Nanobody variants against a bacterial UDP-N-acetylglucosamine O-acyltransferase

The target is the bacterial enzyme acyl-[acyl-carrier-protein]--UDP-N-acetylglucosamine O-acyltransferase, and its sequence is: MATIHPTAIVHPGAELGADVEVGPFSIIQDDAIIGDGCKIQSHVFIDSGVRLGKNVRVSPGAVLGTAPQDLKYKDEKTYLEIGDGTTIREYATLNRGTVHSYKTVVGKNCLLMSYSHVAHDCVIGNNVIIANAVNMAGHVTIEDYVGVGGLSAIHQFVHIGQHAFIGGISKISKDVPPFILAMGEPLQYGGVNHVGLSRKGFGADVLLEIKRAYRFIYRSNLTRKEAVEKIRQELKPLPELEAIIGFLEKSERGLIKG
The starting nanobody, the first parent sequence, numbered like the target sequentially from 1, is: QVQLVESGGGLAKPGGSLRLSCVATGTSKNPWMKGWYRQAPGKDRELVAEINQNGGPTYADSVKGRFTISRDDAKNAVYLQMSDLKSEDTAVYYCNISYLEVSATYYRFYGYWGQGTRVTVSS

Co-folded model of the target and the binder:
Amino acid sequence: MATIHPTAIVHPGAELGADVEVGPFSIIQDDAIIGDGCKIQSHVFIDSGVRLGKNVRVSPGAVLGTAPQDLKYKDEKTYLEIGDGTTIREYATLNRGTVHSYKTVVGKNCLLMSYSHVAHDCVIGNNVIIANAVNMAGHVTIEDYVGVGGLSAIHQFVHIGQHAFIGGISKISKDVPPFILAMGEPLQYGGVNHVGLSRKGFGADVLLEIKRAYRFIYRSNLTRKEAVEKIRQELKPLPELEAIIGFLEKSERGLIKG
Amino acid sequence: QVQLVESGGGLAKPGGSLRLSCVATGTSKNPWMKGWYRQAPGKDRELVAEINQNGGPTYADSVKGRFTISRDDAKNAVYLQMSDLKSEDTAVYYCNISYLEVSATYYRFYGYWGQGTRVTVSS
Repeated sequence: MATIHPTAIVHPGAELGADVEVGPFSIIQDDAIIGDGCKIQSHVFIDSGVRLGKNVRVSPGAVLGTAPQDLKYKDEKTYLEIGDGTTIREYATLNRGTVHSYKTVVGKNCLLMSYSHVAHDCVIGNNVIIANAVNMAGHVTIEDYVGVGGLSAIHQFVHIGQHAFIGGISKISKDVPPFILAMGEPLQYGGVNHVGLSRKGFGADVLLEIKRAYRFIYRSNLTRKEAVEKIRQELKPLPELEAIIGFLEKSERGLIKG
Repeated sequence: QVQLVESGGGLAKPGGSLRLSCVATGTSKNPWMKGWYRQAPGKDRELVAEINQNGGPTYADSVKGRFTISRDDAKNAVYLQMSDLKSEDTAVYYCNISYLEVSATYYRFYGYWGQGTRVTVSS
């Protein structure tokens, strides 16, 4: 049974799961679906089309599912989906999608810290951390286990590969390939994300092959196509290396510099 | 000083059950992530299960449907209920508790490991 503070305004058309809590002065609009065990704190706005999974926590002042800031948006019916176990901190803002994809997606077990912004049609994977005041433009794709340091800005259509870690105060205007540290101005390859990968149980031999792949990509005066050929010819055929190759082959904005 | 005390390991037969417990002392901070890892002889340590502060679990594919992780923040504890045990589950199991440090521009994880508790599954 949901526990709704008397000052909250929950539209009768909203669907609240078991053990949902809604704090003071929060507003949940028509056609919002809130999964079991969600905790909605005070002064939260949840717009129509929001789909929260189970055990999502939403901190005071967060605004979920409001219209895209894209001037071409014409009030089409679109969605914001947030996966199980995700935490949305104070004053974060997340827009619903446009007719391009009809939704904005945040995966499971993410942390979106205070003042972060997720624009329309973004696709954020699982176990992603978006630190304080990160501002994400539309159509951004962030793969699983990525961390983005606070006060960074992400250009539209950027892709960030799994397990990448991006330092704070970064301008992210090019694709960030998987498993790396990225930092600096301009944003540059800073080595393999060894600490993050080791913490997740990647073995030393896998980390070494990843490091060798990035030597071909960033340290060997090769084109991206030549680097991919060297990786396939000279390194072990690990799933991690196939992930790197696939990312490079699909990148449309080009990669951050070395 | 943070210390992790593991218990509940031992010998089990295939198809049997064990429950691992890990209790943290020496801190009042709420951990970001609690988890269980295991290391079989000759292999790297691998994640078995972890659970975030919202109760969101993640399981390794090899244990899905057989193992259940839970946490009790009042007791500063994490548990791993292991059911339908297989010989492949034989390993030393380690408790890991992670904390998140945040400043204006960066974050990092830091954490602590238990000493390990042995689980042996044999007929």
The structures and binding effects reported here are plausible, but all are computed and none is measured.

The first variant carries the swap N54I in CDR2, and it is predicted to destabilize the complex by a large margin. In the parent sequence, the N54 side chain hydrogen-bonds to the target's R57 and T87 and to the backbone of its G85, and it also packs against R57 and G85. With I54 the model settles on no reliable pose. The likely reason is that isoleucine, a purely hydrophobic side chain, cannot replace any of those hydrogen bonds. The parent sequence stays unchanged.

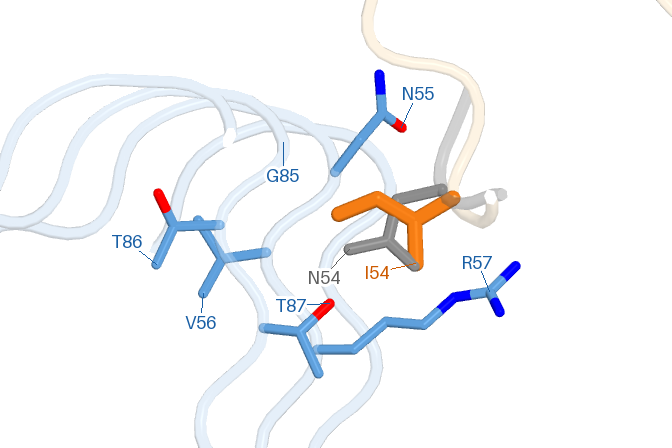
Close-up of N54I laid onto the parent pose, with the old side chain in gray, the new one in orange and target residues including R57, G85 and T87 in blue. Each close-up shows one of several predicted models, with close polar atoms joined by dashes; some don't hold up in repeat predictions, and the text doesn't count them.

The next variant, L100F in CDR3, ranks worse than the parent sequence. L100 makes only light contact with the target's L111 and M113, whereas F100 packs against both and also reaches I129. The larger ring therefore gains contact of its own, but the surroundings change: T105 loses its backbone-to-backbone hydrogen bond with the target's G150, and Y107 trades packing on M113 for packing on G149. A plausible reading is that the added bulk disturbs its neighbors more than it helps. The swap is not kept.

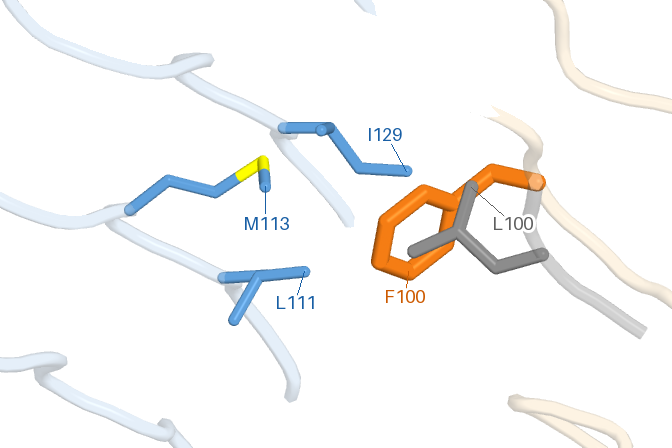
Close-up of L100F beside target residues L111, M113 and I129.

N52D/G56V changes two CDR2 positions at once and brings a large predicted loss. In the parent sequence, the N52 side chain hydrogen-bonds to the target's N109 and to the backbone of G85, while G56 only brushes N109. The double variant gives no dependable pose, so there are no new contacts to compare. Replacing a neutral amide with a negative charge at position 52 may contribute, but the two swaps came together and neither can be blamed alone. The parent sequence is retained.

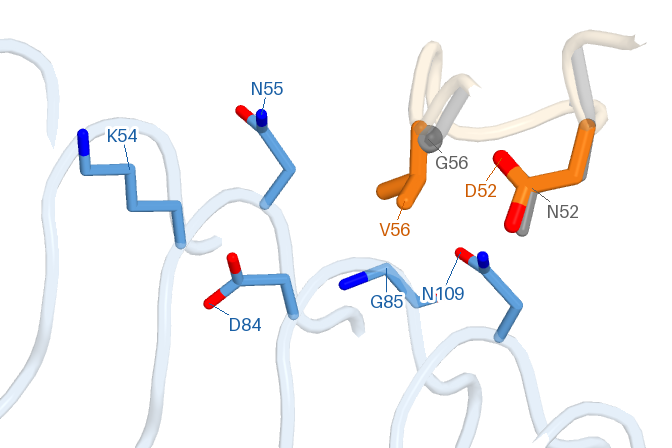
Close-up of N52D/G56V laid onto the parent pose, near target residues N55, D84, G85 and N109.

G56D, a single swap in CDR2, is also computed to be strongly unfavorable. Glycine has no side chain here and touches the target's N109 only lightly. Aspartate adds both bulk and a negative charge, and the model no longer places the complex with confidence. One inference is that the new charge is unwelcome on a surface that includes the target's own acidic D84. G56 remains in the parent sequence.

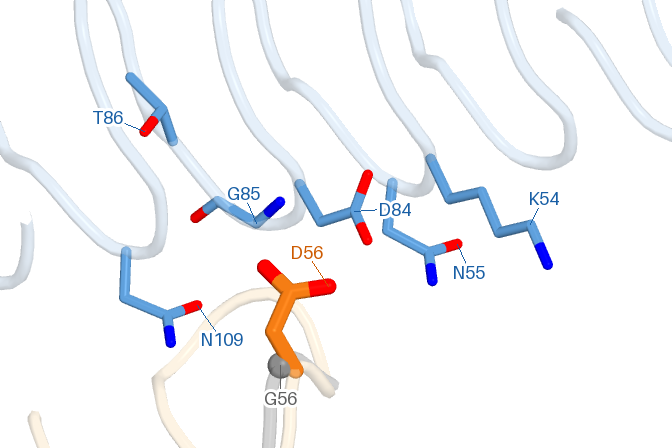
Close-up of G56D laid onto the parent pose, near target residues K54, D84, G85 and N109.

Q53E, also in CDR2, leaves the predicted ranking about where it was. Q53 sits at the edge of the contact with the target's R57, and E53 does the same. Opposite charges could in principle attract, yet no salt bridge appears in the model, which fits the flat result. The parent sequence keeps Q53.

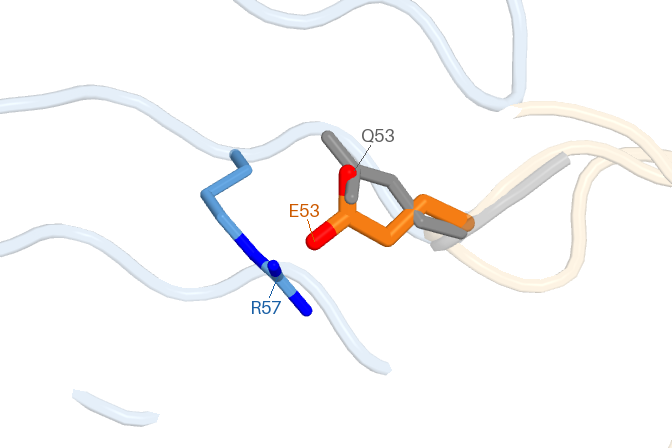
Close-up of Q53E beside target residue R57.

N54D returns to CDR2 position 54 and is predicted to destabilize the complex severely. Aspartate is nearly the same size as asparagine, but it swaps the neutral amide for a negatively charged group. The parent's hydrogen bonds to the target's R57, T87 and G85 backbone can no longer be read from a trustworthy pose. The size match suggests that the amide itself matters here, although the contacts do not show why a negative charge near R57 fails to compensate. The swap is dropped.

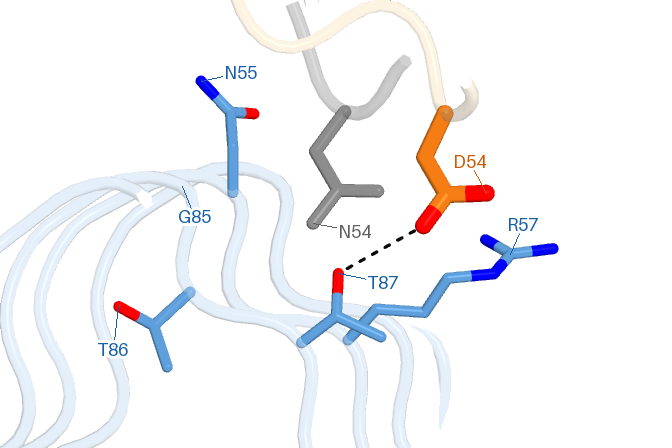
Close-up of N54D near target residues N55, R57, G85 and T87.

L100S, in CDR3, produces a large predicted loss. The leucine's contacts with the target's L111 and M113 are light, but the model has no firm pose once serine takes its place. Serine is smaller and polar, so it probably suits this hydrophobic patch poorly. The parent sequence keeps L100.

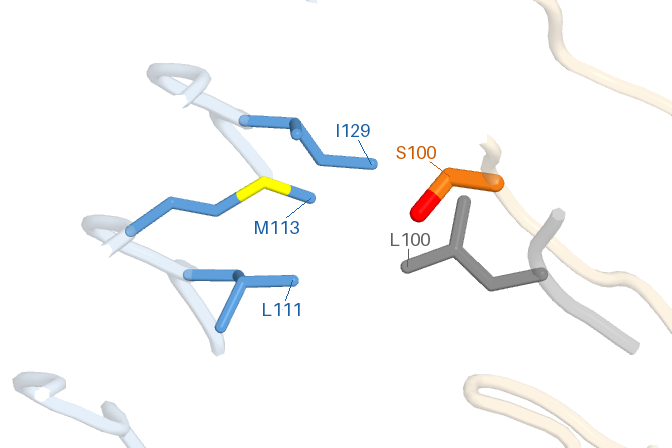
Close-up of L100S beside target residues L111, M113 and I129.

Y107G strips a large aromatic side chain from CDR3, and the variant ranks worse. Y107 packs against the target's M113, I129, A131, G147 and F165; G107 keeps only a slight touch on F165. The whole pose shifts. M33 now packs on the target's N109, L100 packs on I129 and the backbone of N54 hydrogen-bonds to R57, but E50 loses its salt bridge with K200 and N54 its packing on G85. The loss of the aromatic ring is the likely origin of the change, and the new contacts do not appear to make up for it. Y107 stays.

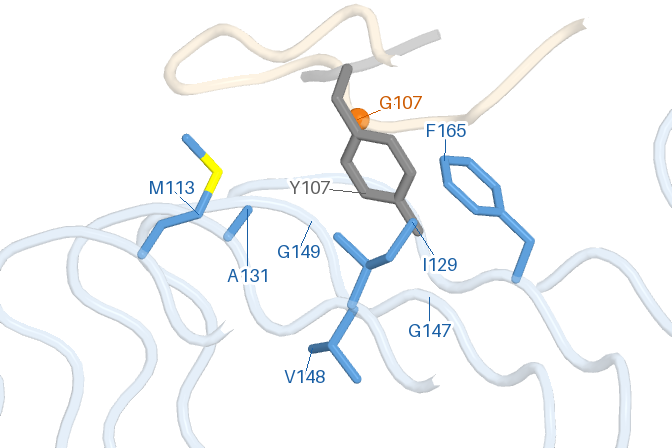
Close-up of Y107G near target residues M113, I129, A131, G147 and F165.

N54T, another swap at CDR2 position 54, is computed to be unfavorable. T54 still packs on the target's R57 and its side chain still hydrogen-bonds to the backbone of G85, but the hydrogen bonds to R57 and T87 disappear, as does the packing on G85. The backbone of P57 gains a hydrogen bond to N109. Threonine is polar but lacks the amide, which may be why it holds only part of the network. The parent sequence is unchanged.

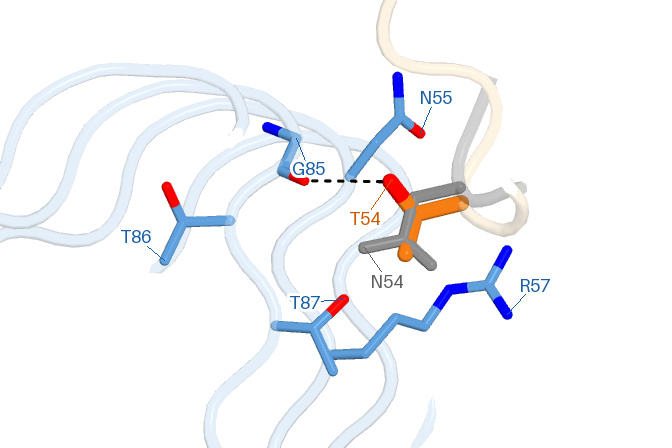
Close-up of N54T near target residues N55, R57, G85 and T87.

S98E/T105V pairs two CDR3 swaps and is predicted to stabilize the complex. S98 has no steady contact with the target, whereas E98 packs on R199 and forms salt bridges with R199 and K200. T105 packs on the target's I169 and pairs backbone to backbone with G150; V105 keeps both contacts and adds packing on G150 and L151. Opposite charges at one position and a more hydrophobic side chain at the other both suit their surroundings, but the gain belongs to the pair, since neither swap is tested alone. Both are carried into the new parent sequence.

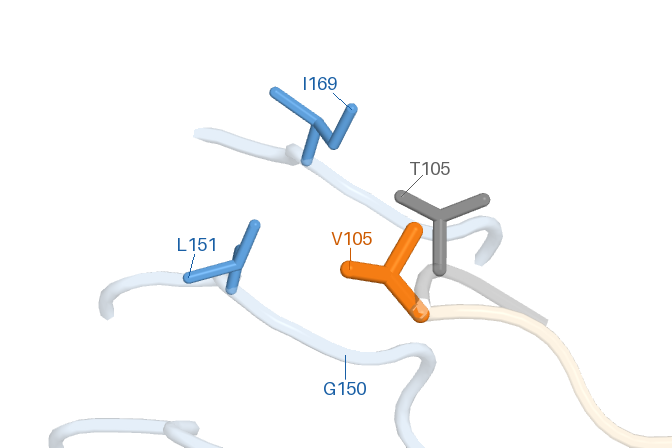
Close-up of the T105V swap from this pair, beside target residues G150, L151 and I169.

G56N, in CDR2, ranks better than this parent sequence. Where glycine only grazes the target's G85 and N109, N56 packs on D84 and G85 and hydrogen-bonds to N109. Nearby, the N54 side chain gains a hydrogen bond to the backbone of the target's N55. A neutral, polar side chain probably works here because it can hydrogen-bond without adding negative charge beside D84. N56 joins the parent sequence.

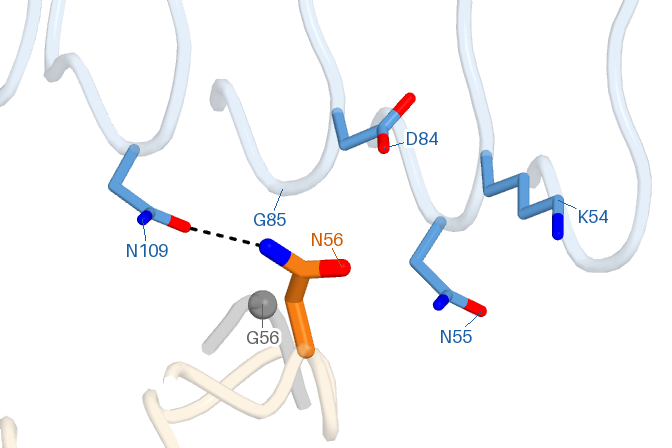
Close-up of G56N near target residues N55, D84, G85 and N109.

F109L, in CDR3, gives a further predicted gain. Both F109 and L109 pack on the target's I129 and R199, so the direct contacts look alike. The differences lie nearby: W32 now also packs on I129, Y37 hydrogen-bonds to K200 and E98 forms a salt bridge with K200. The smaller leucine may leave these neighbors more room while staying hydrophobic. L109 is carried forward.

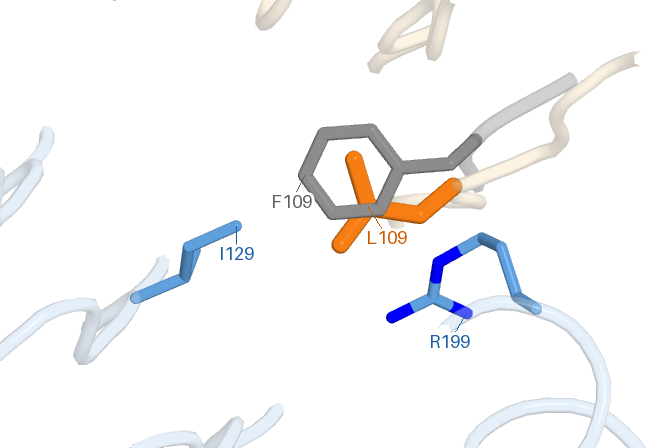
Close-up of F109L beside target residues I129 and R199.

Y106N/Y107F changes two adjacent CDR3 residues with no clear predicted effect. Y106 lightly touches the target's G168 and I169, while the N106 side chain hydrogen-bonds to the backbone of G168. F107 packs on the same five target residues as Y107. Against the new hydrogen bond, the backbone of A104 loses one to the target's N132, and this exchange may explain the level result. The parent sequence keeps both tyrosines.

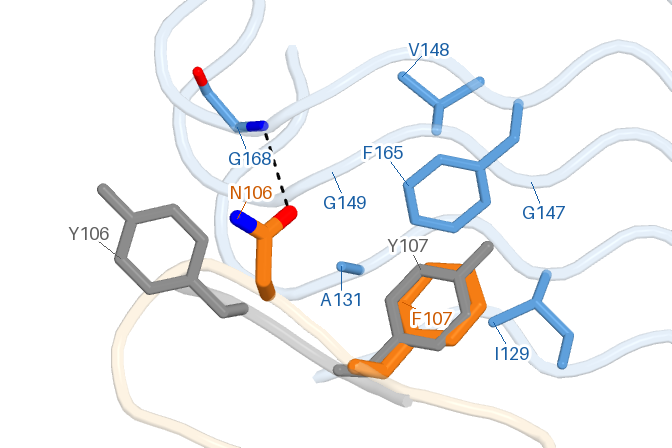
Close-up of Y106N/Y107F near target residues I129, A131, G147, F165 and G168.

Y107F on its own is likewise computed to be neutral. The phenylalanine keeps the packing on the target's M113, I129, A131, G147 and F165. Only the hydroxyl group is gone, and it makes no listed hydrogen bond to the target in the parent sequence, so it is probably the ring that counts. Y107 is retained.

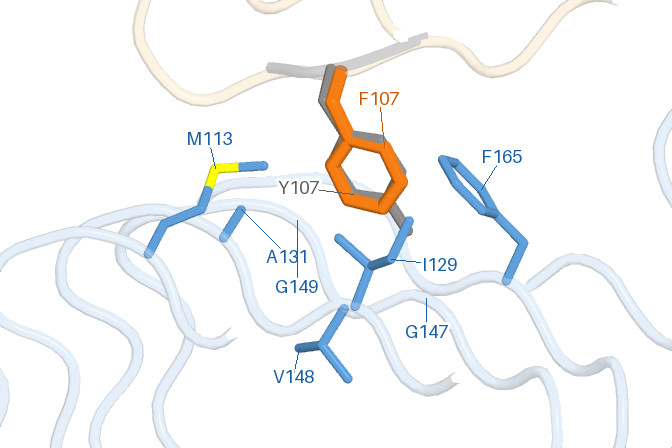
Close-up of Y107F near target residues M113, I129, A131, G147 and F165.

W32H, in CDR1, ranks about level with the parent sequence. W32 packs on the target's L111 and I129, while the smaller, more polar H32 keeps just a faint contact with I129. Less packing might be expected to cost something, and the contacts do not explain why the prediction barely moves. W32 stays in place.

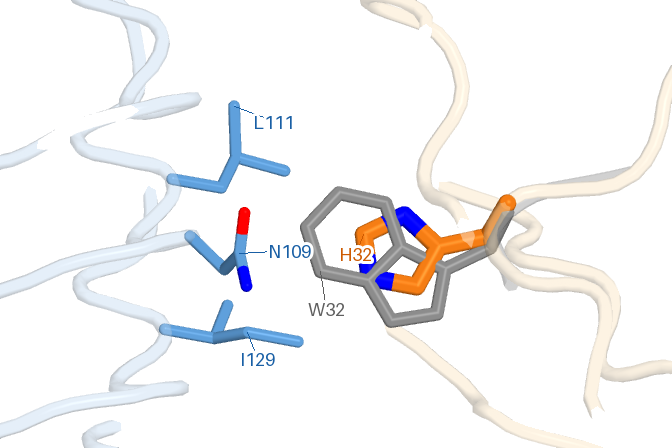
Close-up of W32H near target residues N109, L111 and I129.

N30K, also in CDR1, makes no real difference to the prediction. Neither N30 nor K30 holds a steady contact with the target, so the added positive charge seems to find no partner. The swap is not adopted.

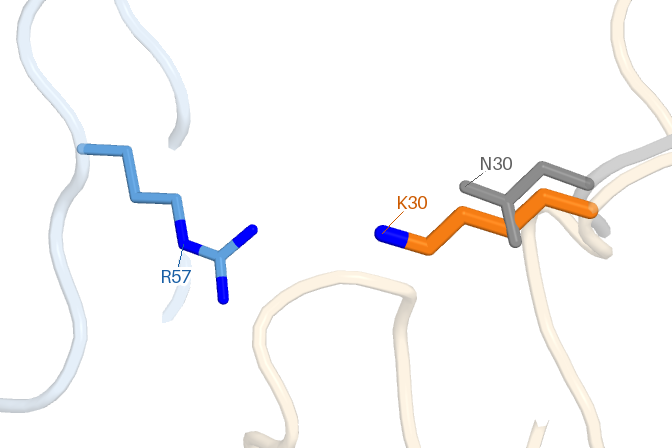
Close-up of N30K, with target residue R57 shown.

The best design overall is thus the parent sequence that carries S98E, T105V, G56N and F109L, and it is predicted to rank far better than the starting nanobody. Its sequence is: QVQLVESGGGLAKPGGSLRLSCVATGTSKNPWMKGWYRQAPGKDRELVAEINQNGNPTYADSVKGRFTISRDDAKNAVYLQMSDLKSEDTAVYYCNIEYLEVSAVYYRLYGYWGQGTRVTVSS

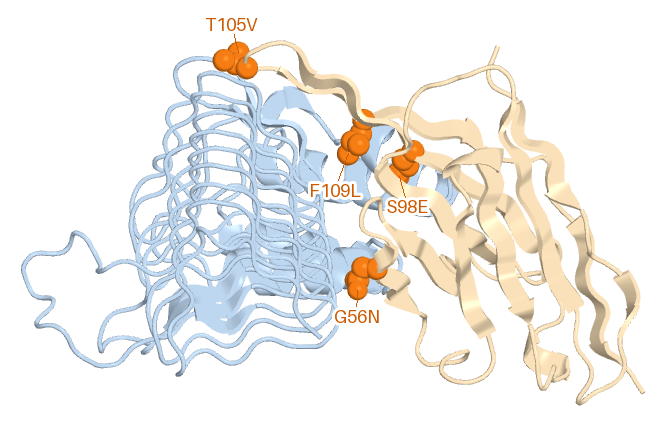
The whole final complex, with the target in pale blue, the nanobody in pale orange and the side chains that differ from the start as orange spheres.

The predictions favor a nanobody that meets this target with neutral polar side chains in CDR2 and a mostly hydrophobic CDR3 with an acidic residue at its edge. Position 54 is the most demanding: asparagine is favored, threonine is computed to be worse, and aspartate and isoleucine much worse. Position 56 favors asparagine over glycine, and aspartate should be avoided there. N52 hydrogen-bonds to the target's G85 backbone and N109 and looks worth keeping, though N52D and G56V were tried only together, so the harm from each remains uncertain.

In CDR3, position 100 favors leucine over both the bulkier phenylalanine and the small, polar serine. Position 107 needs an aromatic ring, with tyrosine and phenylalanine predicted to be equivalent and glycine worse, while position 109 favors leucine over phenylalanine. Glutamate at 98, facing the target's basic R199 and K200, and valine at 105, against G150, L151 and I169, are favored as a pair, with their separate shares unknown. E50 also forms a salt bridge with K200, but no swap tests it. Positions 30, 32 and 53 appear tolerant of the single swaps tried, and Y106N changes little alongside Y107F. Overall, the predictions advise against placing negative charge at positions 54 and 56, and against giving up the hydrophobic side chain at 100 or the ring at 107.